The target is the bacterial ribosome hibernation promoting factor.

Target sequence: MQMNITTRHYPDMTDALRAGVEDRLFKMERFFDRILEARVILTGEKHRHQAEITLHLPRGKRLSAKEVSTSMETAVDMAAKKIESQVKKFKEKRRDRKRVSVKI

Starting nanobody, the binder: QVQLAESGGGLVQPGGSLRLSCSASGGIDGIARLGWYRQAPGKQRELVASIYRLYPSYTNYADSVKGRFTISRDNVEKRVYLEMNNLKPEDTAVYYCNAIKFFKDYWGQGTQVTVSS

Folding the sequences together gives this model.
């Protein structure tokens, strides 16, 4: 999985924040190993911090989640949980398509 | 709380080698990344090398140490290592073990590495 983490109007991105974002992306890759790319955009304003996570999956599929909070850490956590739920649903749908049912 | 302890620093001649070791204890569950920073006199602390807990094949190095330094870890003993080869006077610094857990940095005491003739 390739990772692209960018900031907009958020010059104070710490190494700890970057590592925390990367750790959450690695957790998703362990859960679903077909993720091609993860794009994360961290946007800062005075009292609004936005984290947007976009996953690029096979066959042009994209999953996206965006969250806003008063801290960037919280926005990242909320966005990560939201995108994890979407990955679970995508994985379940893909797994169901590959199963063979025996009719009686 | 994570507790970090470094060892392996010392005095070495240019071109020499050292191996730094760091042990992590306490609340080590949920550590995202382990690594090494260094701080030379009058300079800011800089990242030297890092390794991720869930993906140890994902390592990062400062440009100034690529090809000379190698980070590795021992999952069983919760240790991280820095193999330093072909040491230069510019590598003289206090080296700190670092852990990142839940968006927070944890630091060891530091170990002095001195590269001098």
């Amino acid at each position: 999985m390739q990772m692209n983490i960018t900031t907009r109007h958020y010059p104070d991105m710490t190494d700890a924040l970057r590592a925390g974002v990367e750790d959450r992306l690695f957790k998703m890759e362990r859960f679903f190993d077909r993720i091609l790319e993860a794009r994360v955009i961290l946007t800062g304003e005075k009292h609004r911090h936005q984290a947007e996570i976009t996953l690029h999956l096979p066959r042009g599929k994209r999953l996206s989640a965006k969250e806003v909070s008063t801290s960037m850490e919280t926005a990242v956590d909320m966005a990560a949980k939201k995108i994890e739920s979407q990955v679970k649903k995508f994985k379940e749908k893909r797994r169901d398509r590959k199963r063979v049912s025996v009719k009686i | 709380q994570v507790q970090l302890a470094e060892s392996g620093g010392g005095l070495v001649q240019p071109g020499g080698s050292l191996r730094l070791s760091c042990s992590a204890s306490g609340g080590i569950d949920g550590i995202a990344r382990l690594g090494w920073y260094r701080q030379a006199p009058g300079k800011q602390r800089e990242l030297v090398a890092s390794i991720y807990r869930l993906y140890p094949s994902y390592t990062n190095y400062a440009d100034s140490v690529k090809g000379r330094f190698t980070i590795s870890r021992d999952n069983v003993e919760k240790r991280v290592y820095l193999e330093m080869n072909n040491l230069k006077p510019e590598d003289t610094a206090v080296y700190y073990c670092n852990a990142i857990k839940f968006f927070k940095d944890y630091w060891g005491q530091g170990t002095q590495v001195t590269v001098s003739s």

Every structure, contact and binding effect described here is computed by structure-based prediction, and none has been measured.

### Step 1: Tyr52Phe with Phe103Tyr

The first parent is the starting design. In its CDR2, Tyr52 packs against target Ala19, Glu22 and Phe26 and hydrogen-bonds to Glu22. In CDR3, Phe103 sits among target Leu17, Gly20, Arg24, Glu73 and Val76. What happens if a hydroxyl is removed at 52 and one is added at 103?

The double edit is expected to help greatly, and it becomes the new parent. Phe52 keeps its packing and adds Asp23, while Tyr103 keeps most of its neighbors and gains a hydrogen bond to Arg24. A polar group beside that charged residue may explain part of the gain, but the pair alone cannot divide the credit.

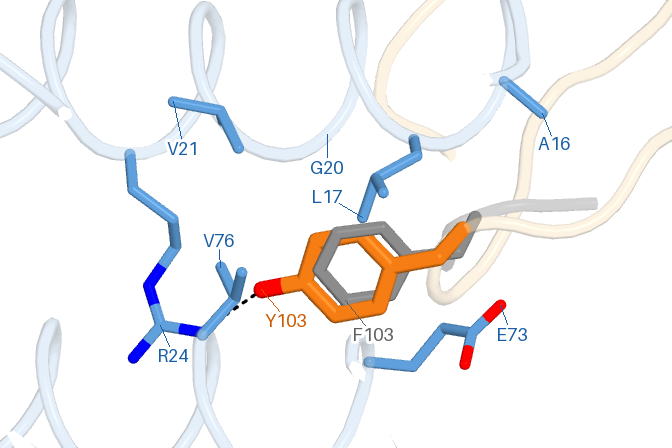
Close-up of Phe103Tyr, with the old side chain in gray, the new one in orange and target residues including Leu17, Arg24 and Glu73 in blue. Each close-up shows one of several predicted models, with close polar atoms joined by dashes; a bond that most other predictions lack is treated as absent in the text.

### Step 2: Arg33Asn

Arg33, in CDR1, forms a salt bridge with target Asp15 and packs on Ala19. Can a shorter, uncharged but still polar side chain do the same job?

Predicted binding is greatly reduced, so the parent stays. Asn33 still rests on Ala19, but the salt bridge is gone. The likely reason is that a neutral side chain leaves the negative charge of Asp15 unpaired.

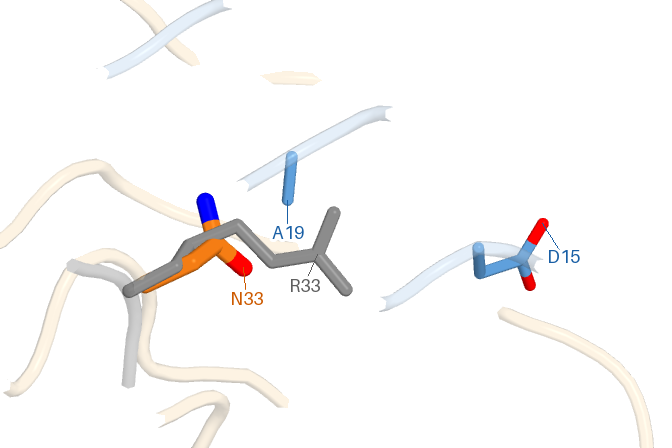
Close-up of Arg33Asn beside target Asp15 and Ala19.

### Step 3: Phe52Lys with Tyr103Lys

Phe52 lies against target Ala19, Glu22, Asp23 and Phe26. Tyr103 packs on Leu17, Gly20, Glu73 and Val76 and hydrogen-bonds to Arg24. With acidic residues near both positions, could two lysines serve in place of two aromatic rings?

This variant is expected to be a much weaker binder, and the parent is kept. The model no longer places either lysine reliably against the target, so there are no new contacts to read. Losing two rings at once is a plausible cause, as is bringing a positive charge near Arg24, but the edits cannot be separated.

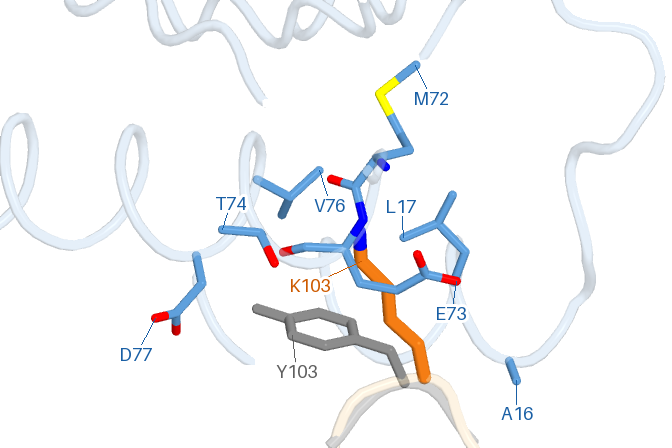
Close-up of Tyr103Lys, laid onto the earlier design's pose, near target Leu17, Glu73 and Val76.

### Step 4: Tyr103Leu with Lys104Phe

Tyr103 has the contacts just described, while its neighbor Lys104 only grazes target Ala16. What if the first becomes a greasy, non-aromatic side chain and the second becomes aromatic?

The pair is predicted to be very harmful, and it is not carried forward. Neither new residue has a dependable position in the model. Leucine cannot form the tyrosine's hydrogen bond to Arg24, which may matter, although Lys104Phe could share the blame.

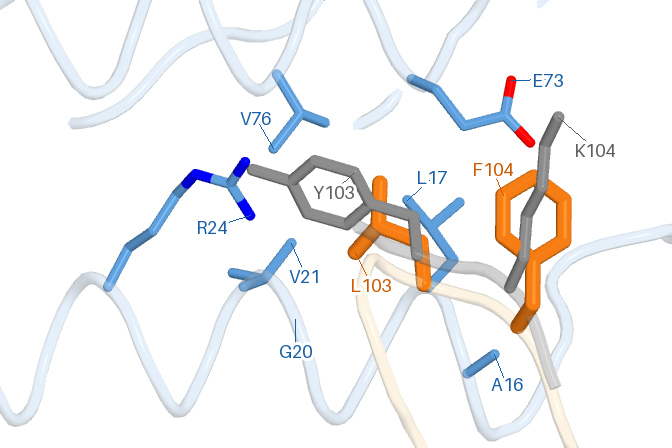
Close-up of Tyr103Leu and Lys104Phe near target Ala16, Leu17 and Arg24.

### Step 5: Phe52Trp with Tyr103Leu

Here Tyr103 again gives way to leucine, and Phe52, which covers target Ala19, Glu22, Asp23 and Phe26, becomes the larger aromatic tryptophan. Does more ring surface in CDR2 make up for less in CDR3?

It does not: predicted binding is again much reduced, and the parent remains. The placement of both residues is uncertain, so the contacts give no explanation. Leu103 is common to this step and the last, which makes it a suspect, but not yet an isolated one.

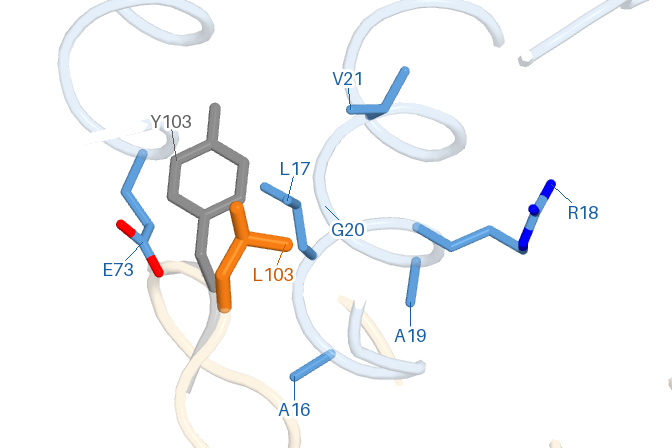
Close-up of Tyr103Leu, laid onto the earlier design's pose, near target Leu17, Gly20 and Glu73.

### Step 6: Arg33Leu

Back in CDR1, Arg33 bridges to target Asp15 and packs on Ala19. If the side chain keeps some bulk but becomes purely hydrophobic, is the packing enough?

A much weaker binder is expected, and the edit is dropped. Leu33 does keep Ala19, but nothing replaces the salt bridge. As with asparagine, the missing positive charge is the simplest explanation.

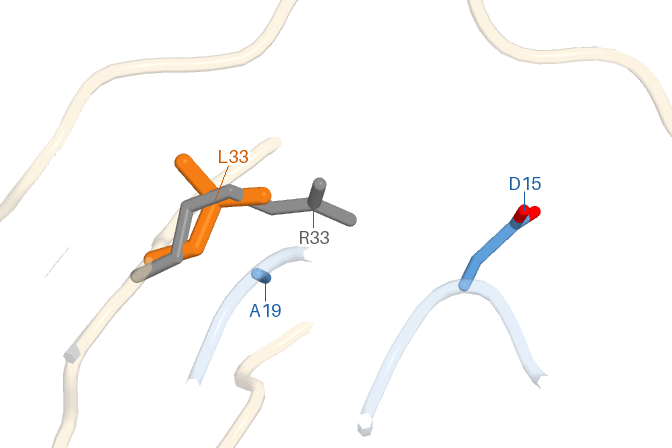
Close-up of Arg33Leu beside target Asp15 and Ala19.

### Step 7: Tyr55Asp

Tyr55, in CDR2, packs on target Phe26, Lys27 and Arg30. Two of those are basic, so might an acidic side chain suit them better than a ring?

The edit is expected to hurt, plainly though less severely than the changes at Arg33, and the parent stands. Asp55 touches only Phe26 and lies close to Glu29, another negative charge. That repulsion, along with the lost packing, probably outweighs a new contact between Leu54 and Lys27.

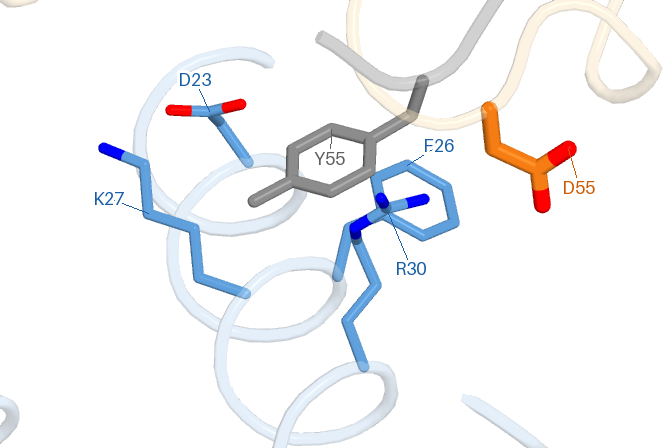
Close-up of Tyr55Asp near target Phe26, Lys27 and Arg30.

### Step 8: Arg33Tyr with Phe52Ala

Arg33 holds target Asp15 and Ala19, and Phe52 covers Ala19, Glu22, Asp23 and Phe26. Can a tyrosine at 33 stand in for the arginine while the ring at 52 is cut back to a methyl group?

Predicted binding is greatly reduced, and neither edit is kept. Tyr33 packs on Ala19 and finds a hydrogen bond to Glu22, but the bridge to Asp15 is lost. Ala52 reaches only Phe26. Tyr58 also gains a hydrogen bond to Glu22, which evidently does not compensate. Lost charge pairing and lost bulk are both reasonable causes.

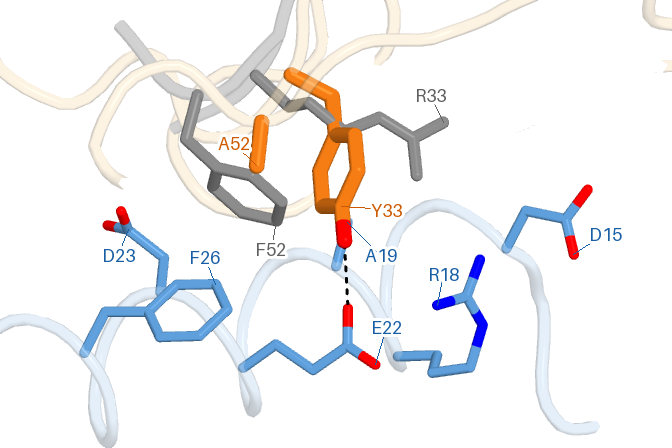
Close-up of Arg33Tyr and Phe52Ala near target Asp15, Ala19, Glu22 and Phe26.

### Step 9: Tyr55Lys with Tyr103Leu

Tyr55 packs on target Phe26, Lys27 and Arg30; Tyr103 packs on Leu17, Gly20, Glu73 and Val76 and hydrogen-bonds to Arg24. What does a lysine at 55 do when it arrives together with leucine at 103?

The combination is predicted to be harmful, and the parent is unchanged. Lys55 forms a salt bridge with Glu29 and stays on Phe26, and Arg53 pairs with Asp23. Leu103, however, keeps only Leu17. The loss around 103 looks like the heavier side of the balance, but Lys55 needs a test of its own.

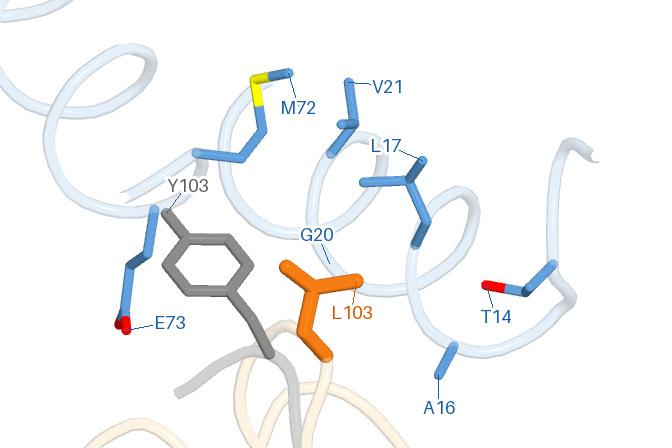
Close-up of Tyr103Leu near target Leu17, Gly20 and Glu73.

### Step 10: Tyr55Phe with Asp105Ile

Does the hydroxyl of Tyr55 matter, given that the residue only packs on target Phe26, Lys27 and Arg30? And does it matter if Asp105, in CDR3 and just brushing Ala16, becomes hydrophobic?

Together the edits are expected to be harmless, with binding about the same, so the parent is retained. Phe55 makes the same three contacts and Ile105 still only brushes Ala16. The ring, not its hydroxyl, seems to do the packing at 55.

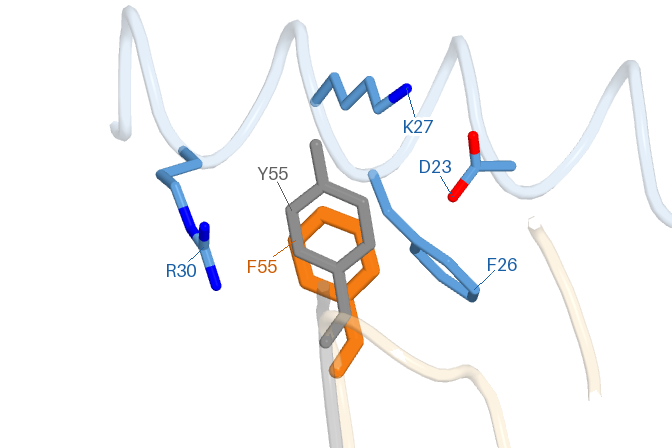
Close-up of Tyr55Phe near target Phe26, Lys27 and Arg30.

### Step 11: Arg33Tyr with Tyr103Met

Tyrosine returns at 33, in place of the arginine that pairs with target Asp15. This time it comes with methionine at 103, where Tyr103 packs on Leu17 and Glu73, among others, and hydrogen-bonds to Arg24. Can a long, flexible, hydrophobic side chain fill that site?

The variant is expected to be a far weaker binder, and the parent stays. The model gives neither residue a trustworthy position. Losing the positive charge at 33 fits the earlier results there; what methionine contributes cannot be told apart.

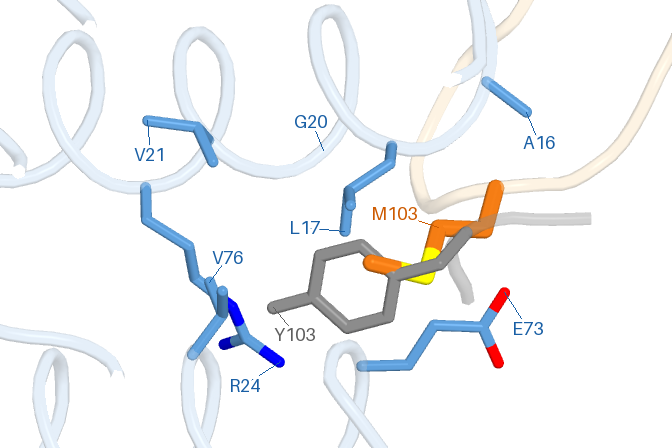
Close-up of Tyr103Met near target Leu17, Arg24 and Glu73.

### Step 12: Tyr55Lys

Now lysine replaces Tyr55 alone, giving up a ring that packs on target Phe26, Lys27 and Arg30. Is a positive charge welcome beside two basic residues?

Predicted binding is improved, and Lys55 joins the parent. It packs on Phe26 and forms a salt bridge with Glu29, while Leu54 settles onto Phe26, Lys27 and Arg30. Pairing with Glu29 is the likely benefit, the reverse of the clash suggested for Asp55. The result also clarifies step 9: with the same parent and the same Lys55, the harm there follows Tyr103Leu.

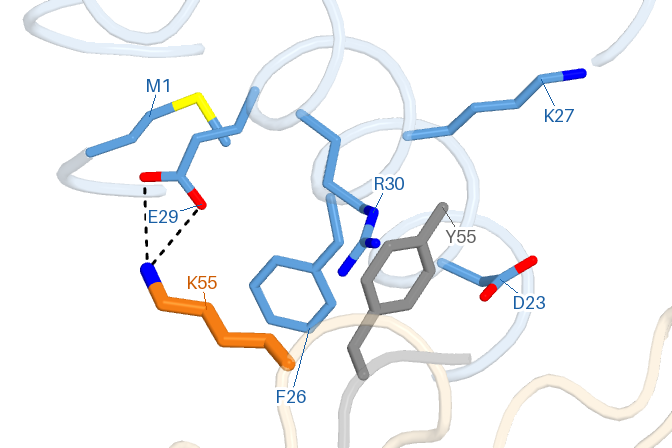
Close-up of Tyr55Lys near target Phe26, Lys27, Glu29 and Arg30.

### Step 13: Arg33Lys with Leu54Val

Lysine keeps the positive charge of Arg33, which pairs with target Asp15. Valine trims Leu54, which packs on Phe26, Lys27 and Arg30. Are these close relatives near enough?

They are predicted to be very harmful as a pair, and neither is adopted. No reliable placement emerges for either residue, so the contacts do not say why. Similar charge at 33 does not rescue this pair, but whether the lysine or the smaller valine is at fault stays open.

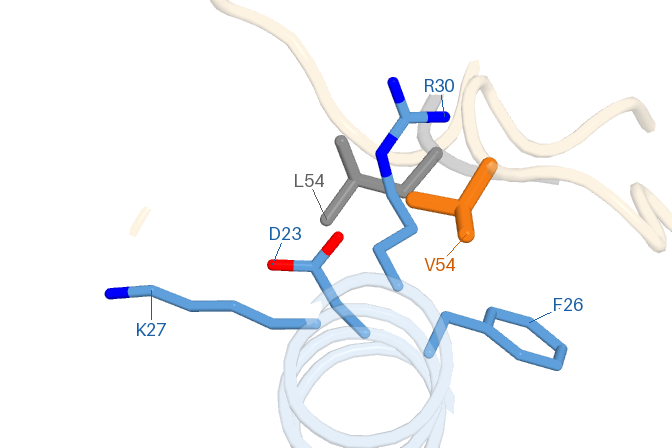
Close-up of Leu54Val, laid onto the earlier design's pose, near target Phe26, Lys27 and Arg30.

### Step 14: Ile100Val with Phe102Asp

In CDR3, Ile100 packs on target Ala16 and Ala19, while Phe102 has no lasting contact with the target. What follows from trimming the first and giving the second a negative charge?

The pair is expected to help, and both edits enter the parent. Val100 keeps both alanines, Asp102 comes only marginally near Arg24, and Tyr103 gains a hydrogen bond to Arg24. An acidic residue near that arginine may be favorable, but the contact changes are small and do not fully account for the gain.

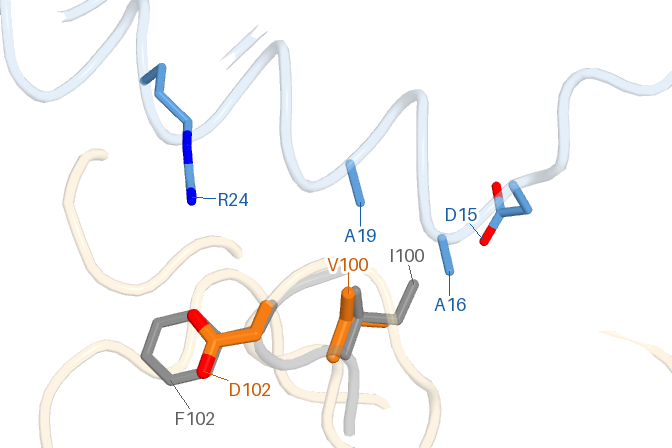
Close-up of Ile100Val and Phe102Asp near target Ala16, Ala19 and Arg24.

### Step 15: Phe52Tyr

Phe52 now packs on target Ala19, Glu22 and Phe26. Does restoring the starting design's tyrosine change anything?

Predicted binding is essentially unchanged, and the parent keeps phenylalanine. Tyr52 holds the same packing and adds a hydrogen bond to Glu22, and Arg53 pairs with Asp23. In exchange, hydrogen bonds from Tyr37 to Asp15 and from Tyr58 to Glu22 disappear, so gains and losses may cancel. This hints that Phe103Tyr drove much of step 1, though the parent was different then.

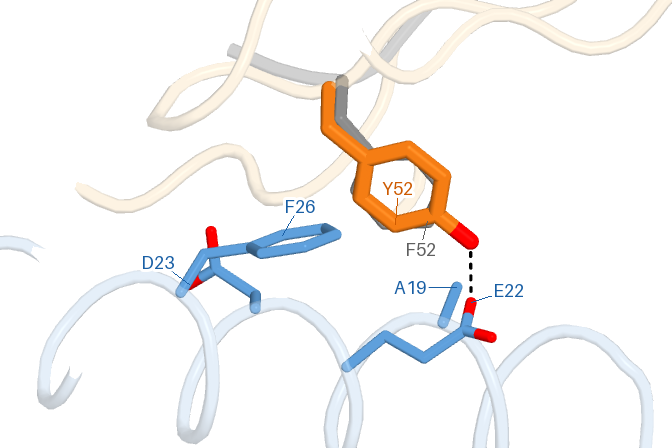
Close-up of Phe52Tyr near target Ala19, Glu22 and Phe26.

### Step 16: Phe52Leu

If the hydroxyl at 52 is optional, is the ring optional too? Leucine would have to cover the same Ala19, Glu22 and Phe26 of the target.

The edit is expected to hurt, and it is rejected. Leu52 keeps only Phe26. Tyr37 and Tyr58 lose the same hydrogen bonds as in step 15, where binding held steady, so the smaller, non-aromatic side chain is the likelier cause.

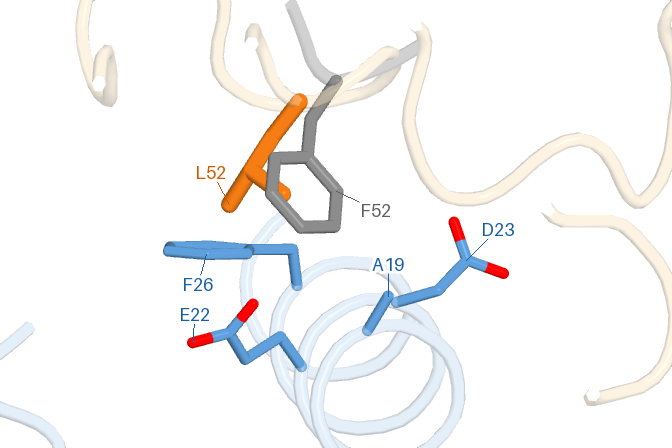
Close-up of Phe52Leu near target Ala19, Glu22 and Phe26.

### Step 17: Leu54Phe with Tyr103Leu

Leu54 packs on target Phe26, Lys27 and Arg30. Tyr103 packs on Leu17, Gly20, Arg24, Glu73 and Asp77 and hydrogen-bonds to Arg24 and Asp77. Can an added ring at 54 pay for losing one at 103?

A weaker binder is expected, and the parent holds. Phe54 extends its packing to Asp23, and Leu103 retains much of its own, but both hydrogen bonds at 103 vanish. That loss is a likely cause, in keeping with step 9, though Phe54 is not cleared.

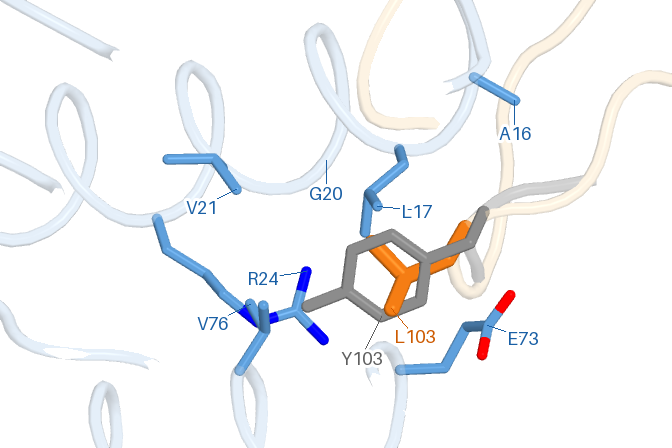
Close-up of Tyr103Leu near target Leu17, Arg24 and Glu73.

### Step 18: Phe52Trp with Arg53Leu

Phe52 packs on target Ala19, Glu22 and Phe26, and neighboring Arg53 makes only slight contact with Asp23. What if the ring grows and the charge beside it goes?

Predicted binding is reduced, and neither edit is kept. Trp52 covers the same three residues, but Leu53 finds no stable partner. Hydrogen bonds from Tyr58 to Glu22 and from Tyr103 to Arg24 are lost, which may explain the drop without showing which edit causes it.

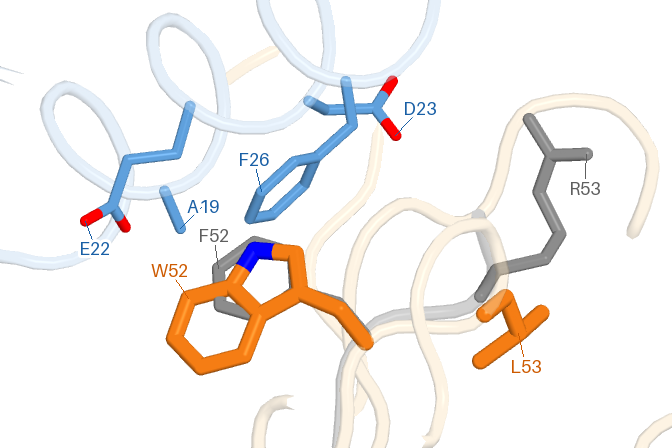
Close-up of Phe52Trp and Arg53Leu near target Ala19, Glu22, Asp23 and Phe26.

### The final design

The best design overall is the parent from step 14, carrying Tyr52Phe, Tyr55Lys, Ile100Val, Phe102Asp and Phe103Tyr. It is expected to be a far stronger binder than the starting design.

Final nanobody: QVQLAESGGGLVQPGGSLRLSCSASGGIDGIARLGWYRQAPGKQRELVASIFRLKPSYTNYADSVKGRFTISRDNVEKRVYLEMNNLKPEDTAVYYCNAVKDYKDYWGQGTQVTVSS

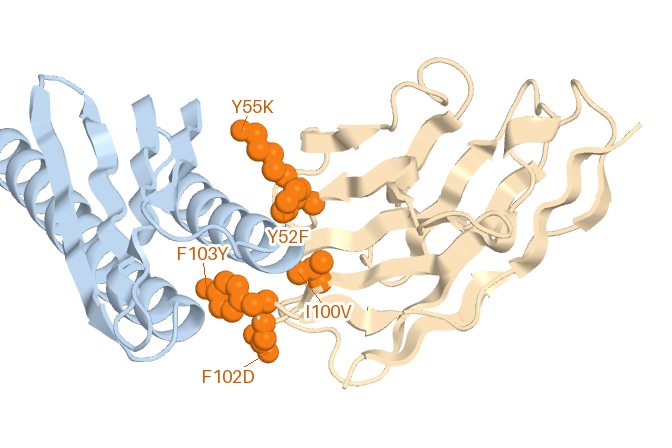
The whole final complex, with the target in pale blue, the binder in pale orange and the side chains that differ from the start as orange spheres.

### What this target wants from a binder

The predictions favor a binder that lays hydrophobic and aromatic side chains along the target's helices while pairing its charges. Position 33 calls for arginine, facing Asp15: asparagine and leucine each fail alone, and tyrosine and lysine fail in pairs. Position 103 favors tyrosine, which can both pack near Leu17 and Glu73 and hydrogen-bond to Arg24 and Asp77. Leucine is harmful there, while lysine and methionine look poor but were tried only alongside other edits.

Position 52 wants an aromatic ring over Ala19, Glu22 and Phe26. Phenylalanine and tyrosine serve about equally and leucine falls short; tryptophan, alanine and lysine appear only in losing pairs. Position 55 favors lysine, near Glu29. A tyrosine or phenylalanine is tolerable, but an acidic residue is best avoided.

Leu54 is worth keeping for its packing on Phe26, Lys27 and Arg30, though its replacements were never tested alone. Val100 and Asp102 are favored as a pair, with their separate shares unknown. Tyr37 and Tyr58 also contribute contacts in the final model, but neither was varied, so their importance remains an inference.